The target is the HTH-type transcriptional regulator AlkX from Actinomycetes: MSTPSATVAPVKRIPYAEASRALLRDSVLDAMRDLLLTRDWSAITLSDVARAAGISRQTIYNEFGSRQGLAQGYALRLADRLVDNVHASLDANVGNFYEAFLQGFRSFFAESAADPLVISLLTGVAKPDLLQLITTDSAPIITRASARLAPAFTDTWVATTDNDANVLSRAIVRLCLSYVSMPPEADHDVAADLARLITPFAERHGVINVP

The starting design is a 94-residue minibinder: DEELREEIEDFYEEALDFLEEALELIEGLSEESQAKFLRRLKRFARVVKSVKEKTKNDKPLFRFARAILRAWMRNIYRKILRRLKEEADDDDDD

The predicted pose of the binder on its target:
């Protein structure tokens, strides 16, 4: 195919490259998720994921750096679900801090409990890889998930300062990581606990005042 | 309810007027600051549209949401003005 019109050059290359890379990353993580439906993480290799995704093992290395980097990318996409759920619930519950947080956390914890990587962490053979990811090597997950969550507090009607949004986001991410990896007893409502904990801070430090 | 419909339309016009003014004001900011405020303004617009639809038959809920959204508008407006002042001061320092 010959290189055609001017419309290909500057604008389409930049958006296309970003869209293509995002599609590639999602395709790999989807393949990983599909394999996890029938296998523990300990039994899945990068070659397995590459085969399932229809790409080379080298391409996965280029995108994720390692098997551990792939698991990290998966965990970050799961954290994006927290971000999405919190945004959606805030939009749906204008002015009601508690209900917004409750709905967002409930959706996230329900989704994470059904997630095959989380199931592998909790019920598979306890593996240094997954434990290491959420303990000694958790800094990239905490840092990036916190940065992605902070706009839910600055850019919505909660309307905190950047500093308070960072305080909230770092705390929420760490607590969510802890609850996902070490769930309490079945009759304990984690989402309600977090919503109760966070609501007074958000009410006090959000700039929405009711006289 | 005719009164509720009028209140919703009045608030929608108020929100549109705010958006027009805010969009003009942020043009005076750096590109980085413009992008940050634009993200907030786009979300605000989406939420106003959602509230209009969700509250069209619920006067108490609409009036509650309106109060919150007005407070949010004031917050965004104050932050834009503060940022404009800060960036003007930085330019003078150079």
């Amino acid at each position: 195919m010959s290189t055609p019109s001017a419309t290909v050059a500057p604008v389409k290359r930049i958006p296309y490259a970003e869209a293509s890379r995002a599609l590639l990353r999602d395709s790999v993580l989807d393949a990983m998720r599909d394999l996890l439906l029938t296998r523990d993480w300990s039994a899945i290799t990068l070659s397995d994921v590459a085969r399932a995704a229809g790409i080379s093992r080298q391409t996965i290395y280029n995108e994720f750096g390692s098997r551990q980097g792939l698991a990290q990318g998966y965990a970050l996409r799961l954290a994006d679900r927290l971000v999405d759920n919190v945004h959606a619930s805030l939009d749906a519950n204008v002015g009601n801090f508690y209900e917004a947080f409750l709905q967002g956390f409930r959706s996230f914890f329900a989704e994470s409990a059904a997630d095959p990587l989380v199931i592998s962490l909790l019920t598979g053979v306890a593996k240094p890889d997954l434990l290491q990811l959420i303990t000694t090597d958790s800094a990239p997950i905490i840092t990036r998930a916190s940065a992605r969550l902070a706009p839910a507090f600055t850019d919505t009607w909660v309307a905190t300062t950047d500093n308070d949004a960072n305080v909230l986001s770092r705390a929420i991410v760490r607590l969510c990581l802890s609850y996902v990896s070490m769930p309490p007893e079945a009759d304990h409502d984690v989402a309600a606990d977090l919503a109760r904990l966070i609501t007074p801070f958000a009410e006090r430090h959000g700039v929405i005042n009711v006289p | 309810d005719e009164e509720l419909r009028e209140e919703i339309e009045d608030f929608y016009e108020e929100a549109l007027d705010f958006l027009e003014e805010a969009l003009e004001l942020i043009e005076g900011l750096s590109e980085e600051s413009q992008a940050k405020f634009l993200r907030r303004l786009k979300r605000f617009a989406r939420v106003v549209k959602s509230v209009k639809e969700k509250t069209k038959n619920d006067k108490p809920l609409f009036r509650f949401a309106r109060a919150i959204l007005r407070a949010w508008m004031r917050n965004i407006y104050r932050k834009i003005l503060r940022r404009l002042k800060e960036e003007a001061d930085d330019d003078d320092d150079d």

The site on AlkX spans helices and loops, mainly from His87 to Gly95 and from Thr154 to Ala159, with Val207 and Ile208 alongside. The binder meets it with its second and third helices. All structures and outcomes here are computed, and none has been checked by experiment. Each candidate is compared with its parent, the best design up to that point.

## Candidate 1

Q: What do I68V and L69F, neighbors in helix 3, do together?

A: The pair is predicted to be tolerated, with no gain, so the parent stays. The smaller Val68 still meets the target's Val94, Gly95, Trp157 and Ile208, and Phe69 rests against Val94 as leucine does. Both positions remain hydrophobic, which may be why little changes.

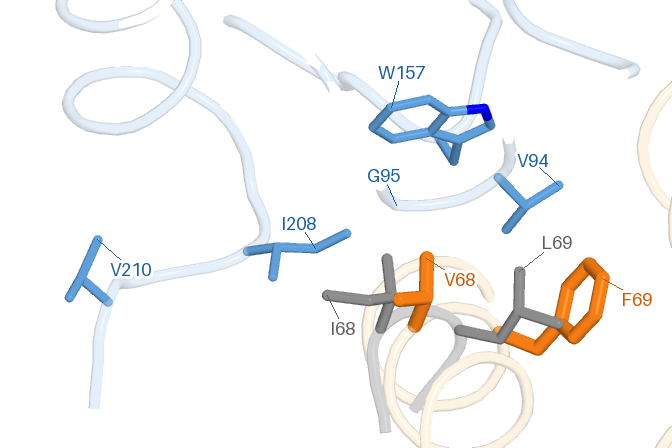
I68V and L69F, with old side chains in gray, new ones in orange, and target Val94, Gly95, Trp157, Ile208 and Val210 in blue. Throughout, dashed lines are the polar contacts of just the one model drawn; the text follows the consensus of the predictions, so the two can differ.

## Candidate 2

Q: What does A65Q, a longer and polar side chain in helix 3, do?

A: Computed binding goes up, and this becomes the parent. Ala65 only grazes the target's Val94, whereas Gln65 lies against it and hydrogen-bonds to its backbone. Loops often leave backbone groups available, and glutamine appears to have the reach to use one.

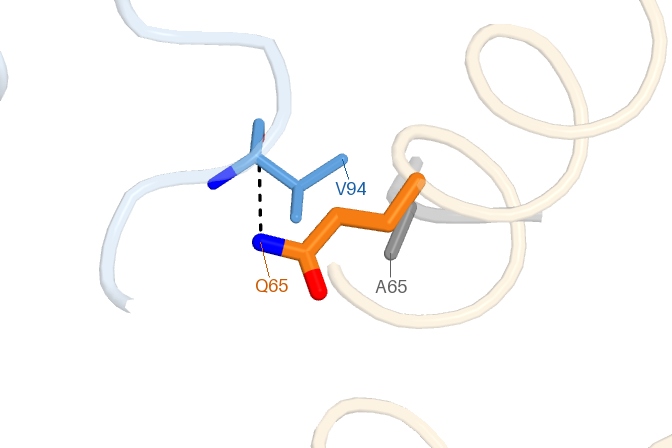
A65Q beside the target's Val94.

## Candidate 3

Q: How do Q65Y and Y77R, both in helix 3, fare?

A: They are predicted to be severely damaging and are dropped. In the parent, Gln65 bonds to target Val94, while Tyr77 has no lasting contact with AlkX. The candidate cannot be placed reliably on the target, so its contacts are unknown, and this comparison alone cannot separate the mutations.

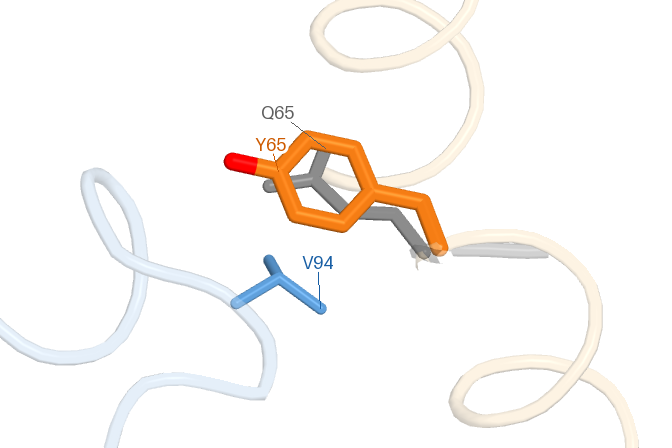
Q65Y with the target's Val94.

## Candidate 4

Q: What if Q65Y is paired with its helix 3 neighbor F64K?

A: Computed binding falls sharply, and the parent stays. Tyr65 touches target Val94 without the backbone hydrogen bond, and Lys64 hardly reaches target Gly95, which Phe64 covers. Binder Val51 and Leu69 also lose Val94. New contacts, from binder Lys54 to the backbone of target Ala92 and from binder Ile68 to target Ile208, evidently do not compensate.

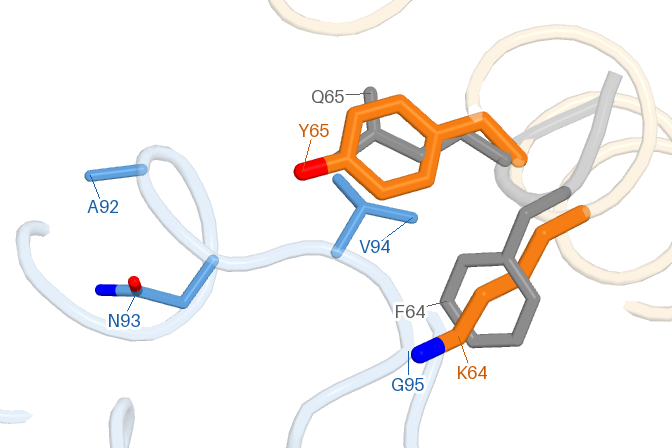
Q65Y and F64K with target Ala92, Asn93, Val94 and Gly95.

## Candidate 5

Q: Does D93N, in the binder's acidic tail, matter?

A: It is predicted to be neutral and is not kept. The mutation removes a negative charge, but neither aspartate nor asparagine makes a persistent contact with AlkX here.

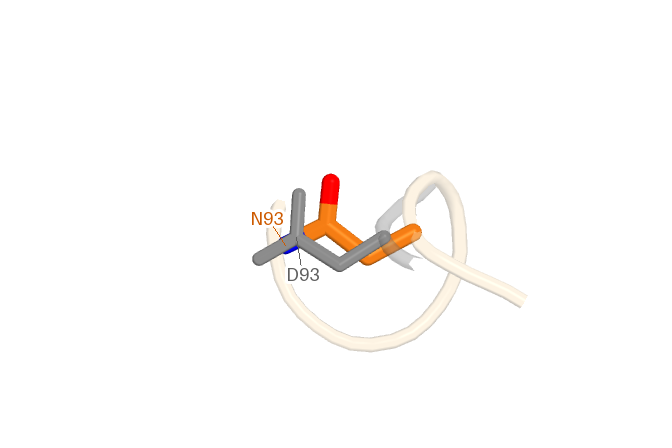
D93N, with the old binder laid onto the new pose and no target residue close enough to draw.

## Candidate 6

Q: What comes of N75Y, which adds an aromatic ring to helix 3?

A: Computed binding is about level, so the parent stays. Tyr75 keeps asparagine's contact with target Ala159 and also reaches Val207. The binder shifts, bringing its Ile68 against target Ile208, but the added hydrophobic contact brings no clear benefit.

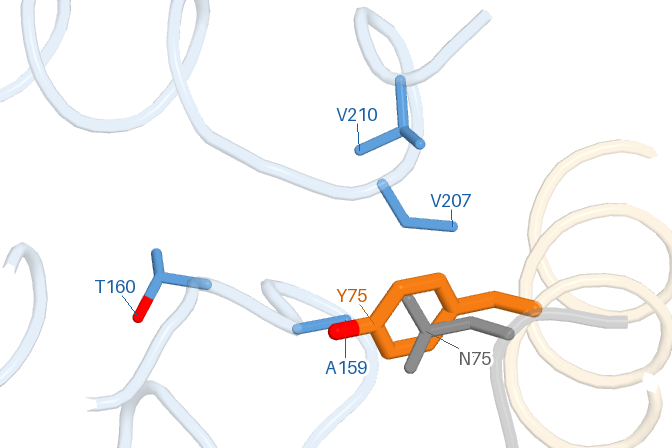
N75Y with target Ala159, Thr160, Val207 and Val210.

## Candidate 7

Q: How does A71W, a large increase in size in helix 3, turn out?

A: It is predicted to be tolerated but is not carried forward. Ala71 just brushes target Val207, while Trp71 leans on Val210. The binder moves, and its Trp72 loses a hydrogen bond to the backbone of target Thr156, so gain and loss may cancel.

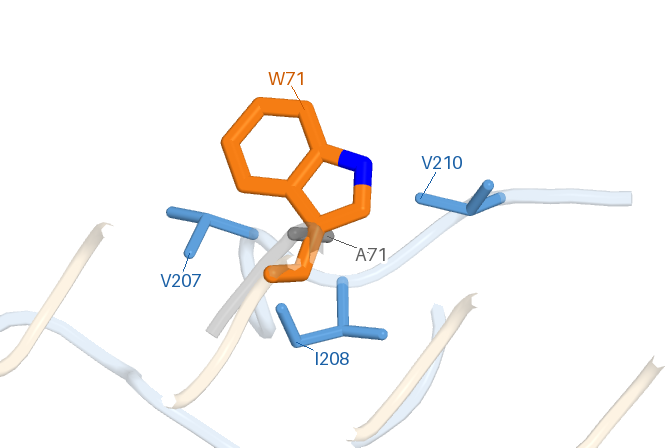
A71W with target Val207, Ile208 and Val210.

## Candidate 8

Q: What does Q65Y do on its own?

A: It is predicted to destabilize the complex greatly and is discarded. Gln65's bond to target Val94 gives way to a model with no dependable binding arrangement. This mutation alone could therefore account for candidates 3 and 4. Since alanine also lacks the hydrogen bond, tyrosine's bulk is probably part of the problem.

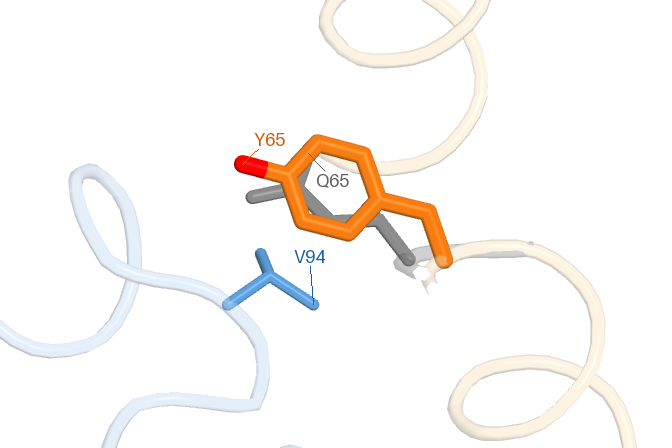
The single mutation Q65Y near target Val94.

## Candidate 9

Q: What happens with R43W in helix 2?

A: Computed binding hardly moves, and Arg43 stays. Arginine hydrogen-bonds to target His87 and forms a salt bridge with Asp91. Tryptophan instead sits against His87 and Thr156 and hydrogen-bonds to Asp91, apparently a fair exchange, even though binder Val47 and Leu69 lose touch with target Asp91 and Val94, respectively.

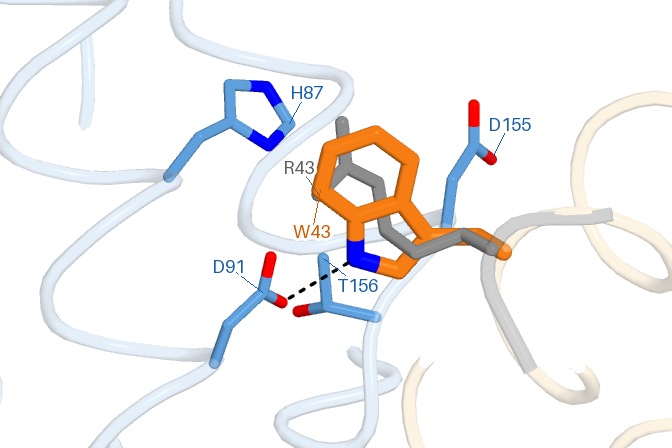
R43W with target His87, Asp91, Asp155 and Thr156.

## Candidate 10

Q: What about R40Q, which removes a positive charge from helix 2?

A: The mutation is predicted to be advantageous and joins the parent. Gln40 stays against target Asp155 but gives up arginine's salt bridge, and binder Lys79 forms one with Asp155 instead. The aspartate may be better served by this partner from helix 3.

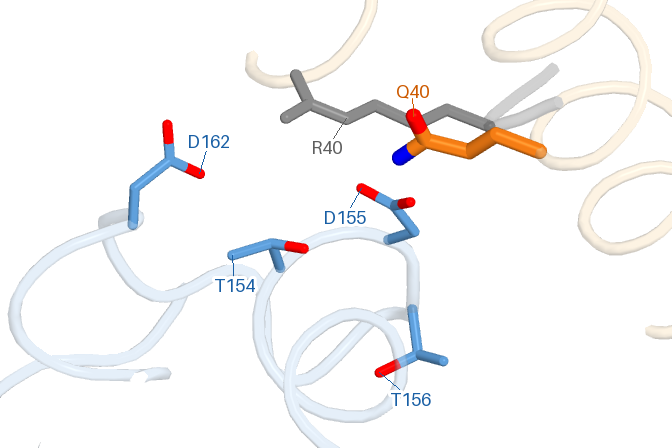
R40Q with target Thr154, Asp155, Thr156 and Asp162.

## Candidate 11

Q: How do L29V, in a loop, and L69H, in helix 3, fare together?

A: Computed binding goes down, and neither is kept. Position 29 has no regular target contact before or after. His69 still meets target Val94, but binder Val51 loses that residue, and binder Trp72 loses both its contact with Asp155 and its bond to Thr156. A polar histidine may suit Val94 less well than leucine, though L29V could also contribute.

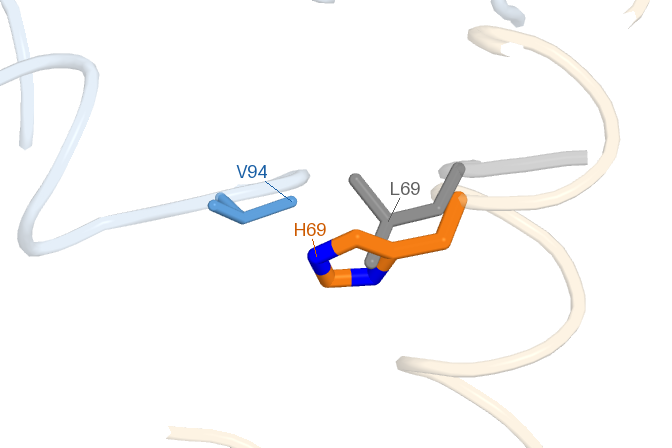
L69H beside the target's Val94.

## Candidate 12

Q: What is the effect of W72V in helix 3?

A: It is predicted to destabilize the complex, so Trp72 stays. Tryptophan spans target Asp155, Thr156 and Trp157 and hydrogen-bonds to the Thr156 backbone. Valine, small and without a side-chain donor, reaches only Trp157. The binder shifts and its Asn75 leaves target Ala159. Its Gln40 gains a bond to the Asp155 backbone and its Arg43 settles against Asp91, seemingly too little to replace the ring.

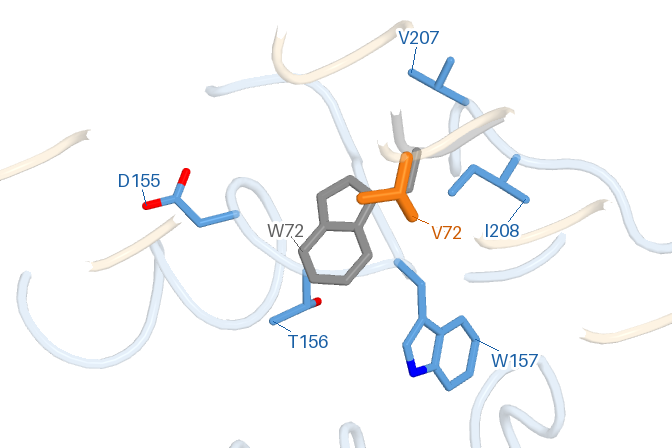
W72V with target Asp155, Thr156, Trp157, Val207 and Ile208.

## Candidate 13

Q: Does the loop mutation L29Y change anything?

A: It is predicted to make little difference, and the parent stays. Neither side chain engages AlkX consistently. Binder Ala71 gains a contact with target Val207, without evident benefit.

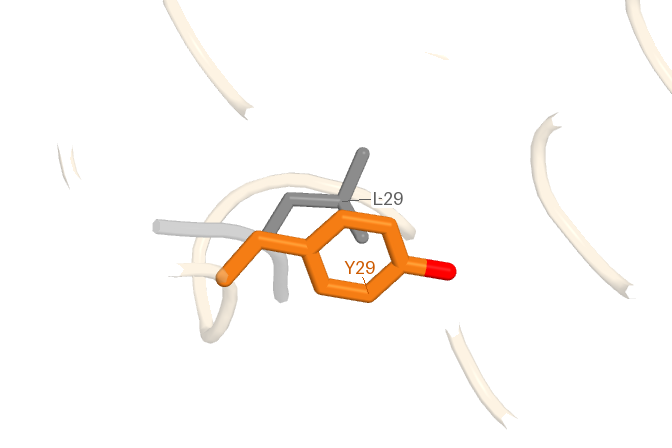
L29Y, with no target residue near enough to draw.

## Candidate 14

Q: What do K52A in helix 2 and Y77R in helix 3 do together?

A: They are predicted to stabilize the complex, and both enter the parent. Neither position has a sustained target contact before or after, so the contacts do not explain the gain, and neither mutation can be credited alone.

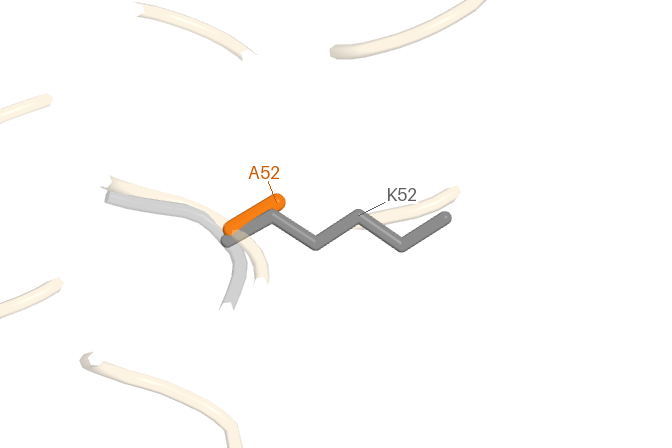
K52A, with no target residue within drawing range.

## Candidate 15

Q: How does I68S, a small polar replacement in helix 3, fare?

A: It is predicted to be damaging and is dropped. Ile68 nestles against target Val94, Gly95 and Trp157, which serine only skims. The binder shifts, and its Trp72 loses the bond to target Thr156. Given that valine is tolerated in candidate 1, this position seems to need hydrophobic bulk.

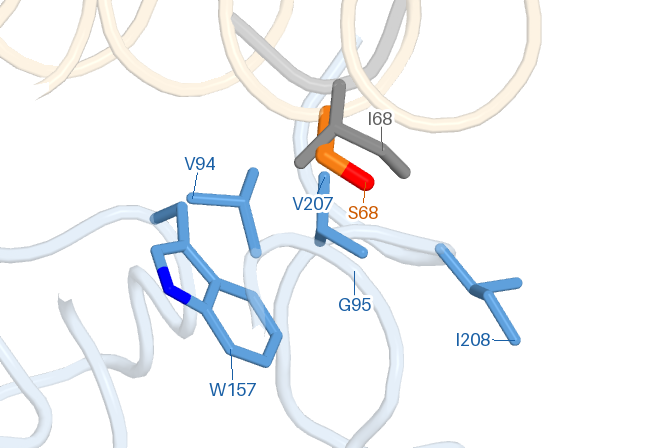
I68S with target Val94, Gly95, Trp157, Val207 and Ile208.

## The best design

Candidate 14 is the best overall. It carries R40Q, K52A, A65Q and Y77R, and its computed binding is far better than the starting design's, with a confidently modeled interface.

Its sequence is: DEELREEIEDFYEEALDFLEEALELIEGLSEESQAKFLRQLKRFARVVKSVAEKTKNDKPLFRFQRAILRAWMRNIRRKILRRLKEEADDDDDD

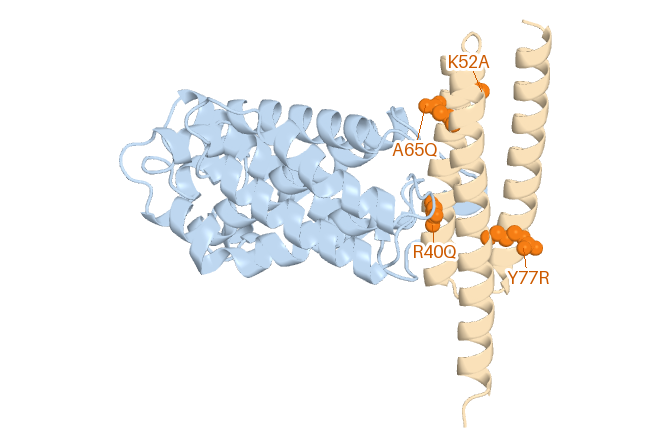
The whole final complex, with the target in pale blue, the binder in pale orange and side chains that differ from the start as orange spheres.

## What AlkX wants from a binder

The predictions favor hydrophobic side chains around the target's Val94 and Gly95, supplied by binder Val51, Phe64, Ile68 and Leu69, with glutamine at 65 to bond to the loop's backbone. They also favor tryptophan at 72, whose broad ring covers target Asp155 to Trp157 and offers another backbone hydrogen bond.

The target's acidic residues appear to want polar partners. At binder position 43, arginine or tryptophan can engage both Asp91 and His87, with binder Val47 alongside. Near target Asp155, the favored arrangement is a neutral glutamine at 40, with binder Lys79 supplying the charge.

The predictions argue most strongly against tyrosine at 65, and also against serine at 68 and valine at 72. Lysine at 64 and histidine at 69 are suspect, though neither is tested alone. Larger aromatic rings at 71 and 75 reach new target residues without improving computed binding.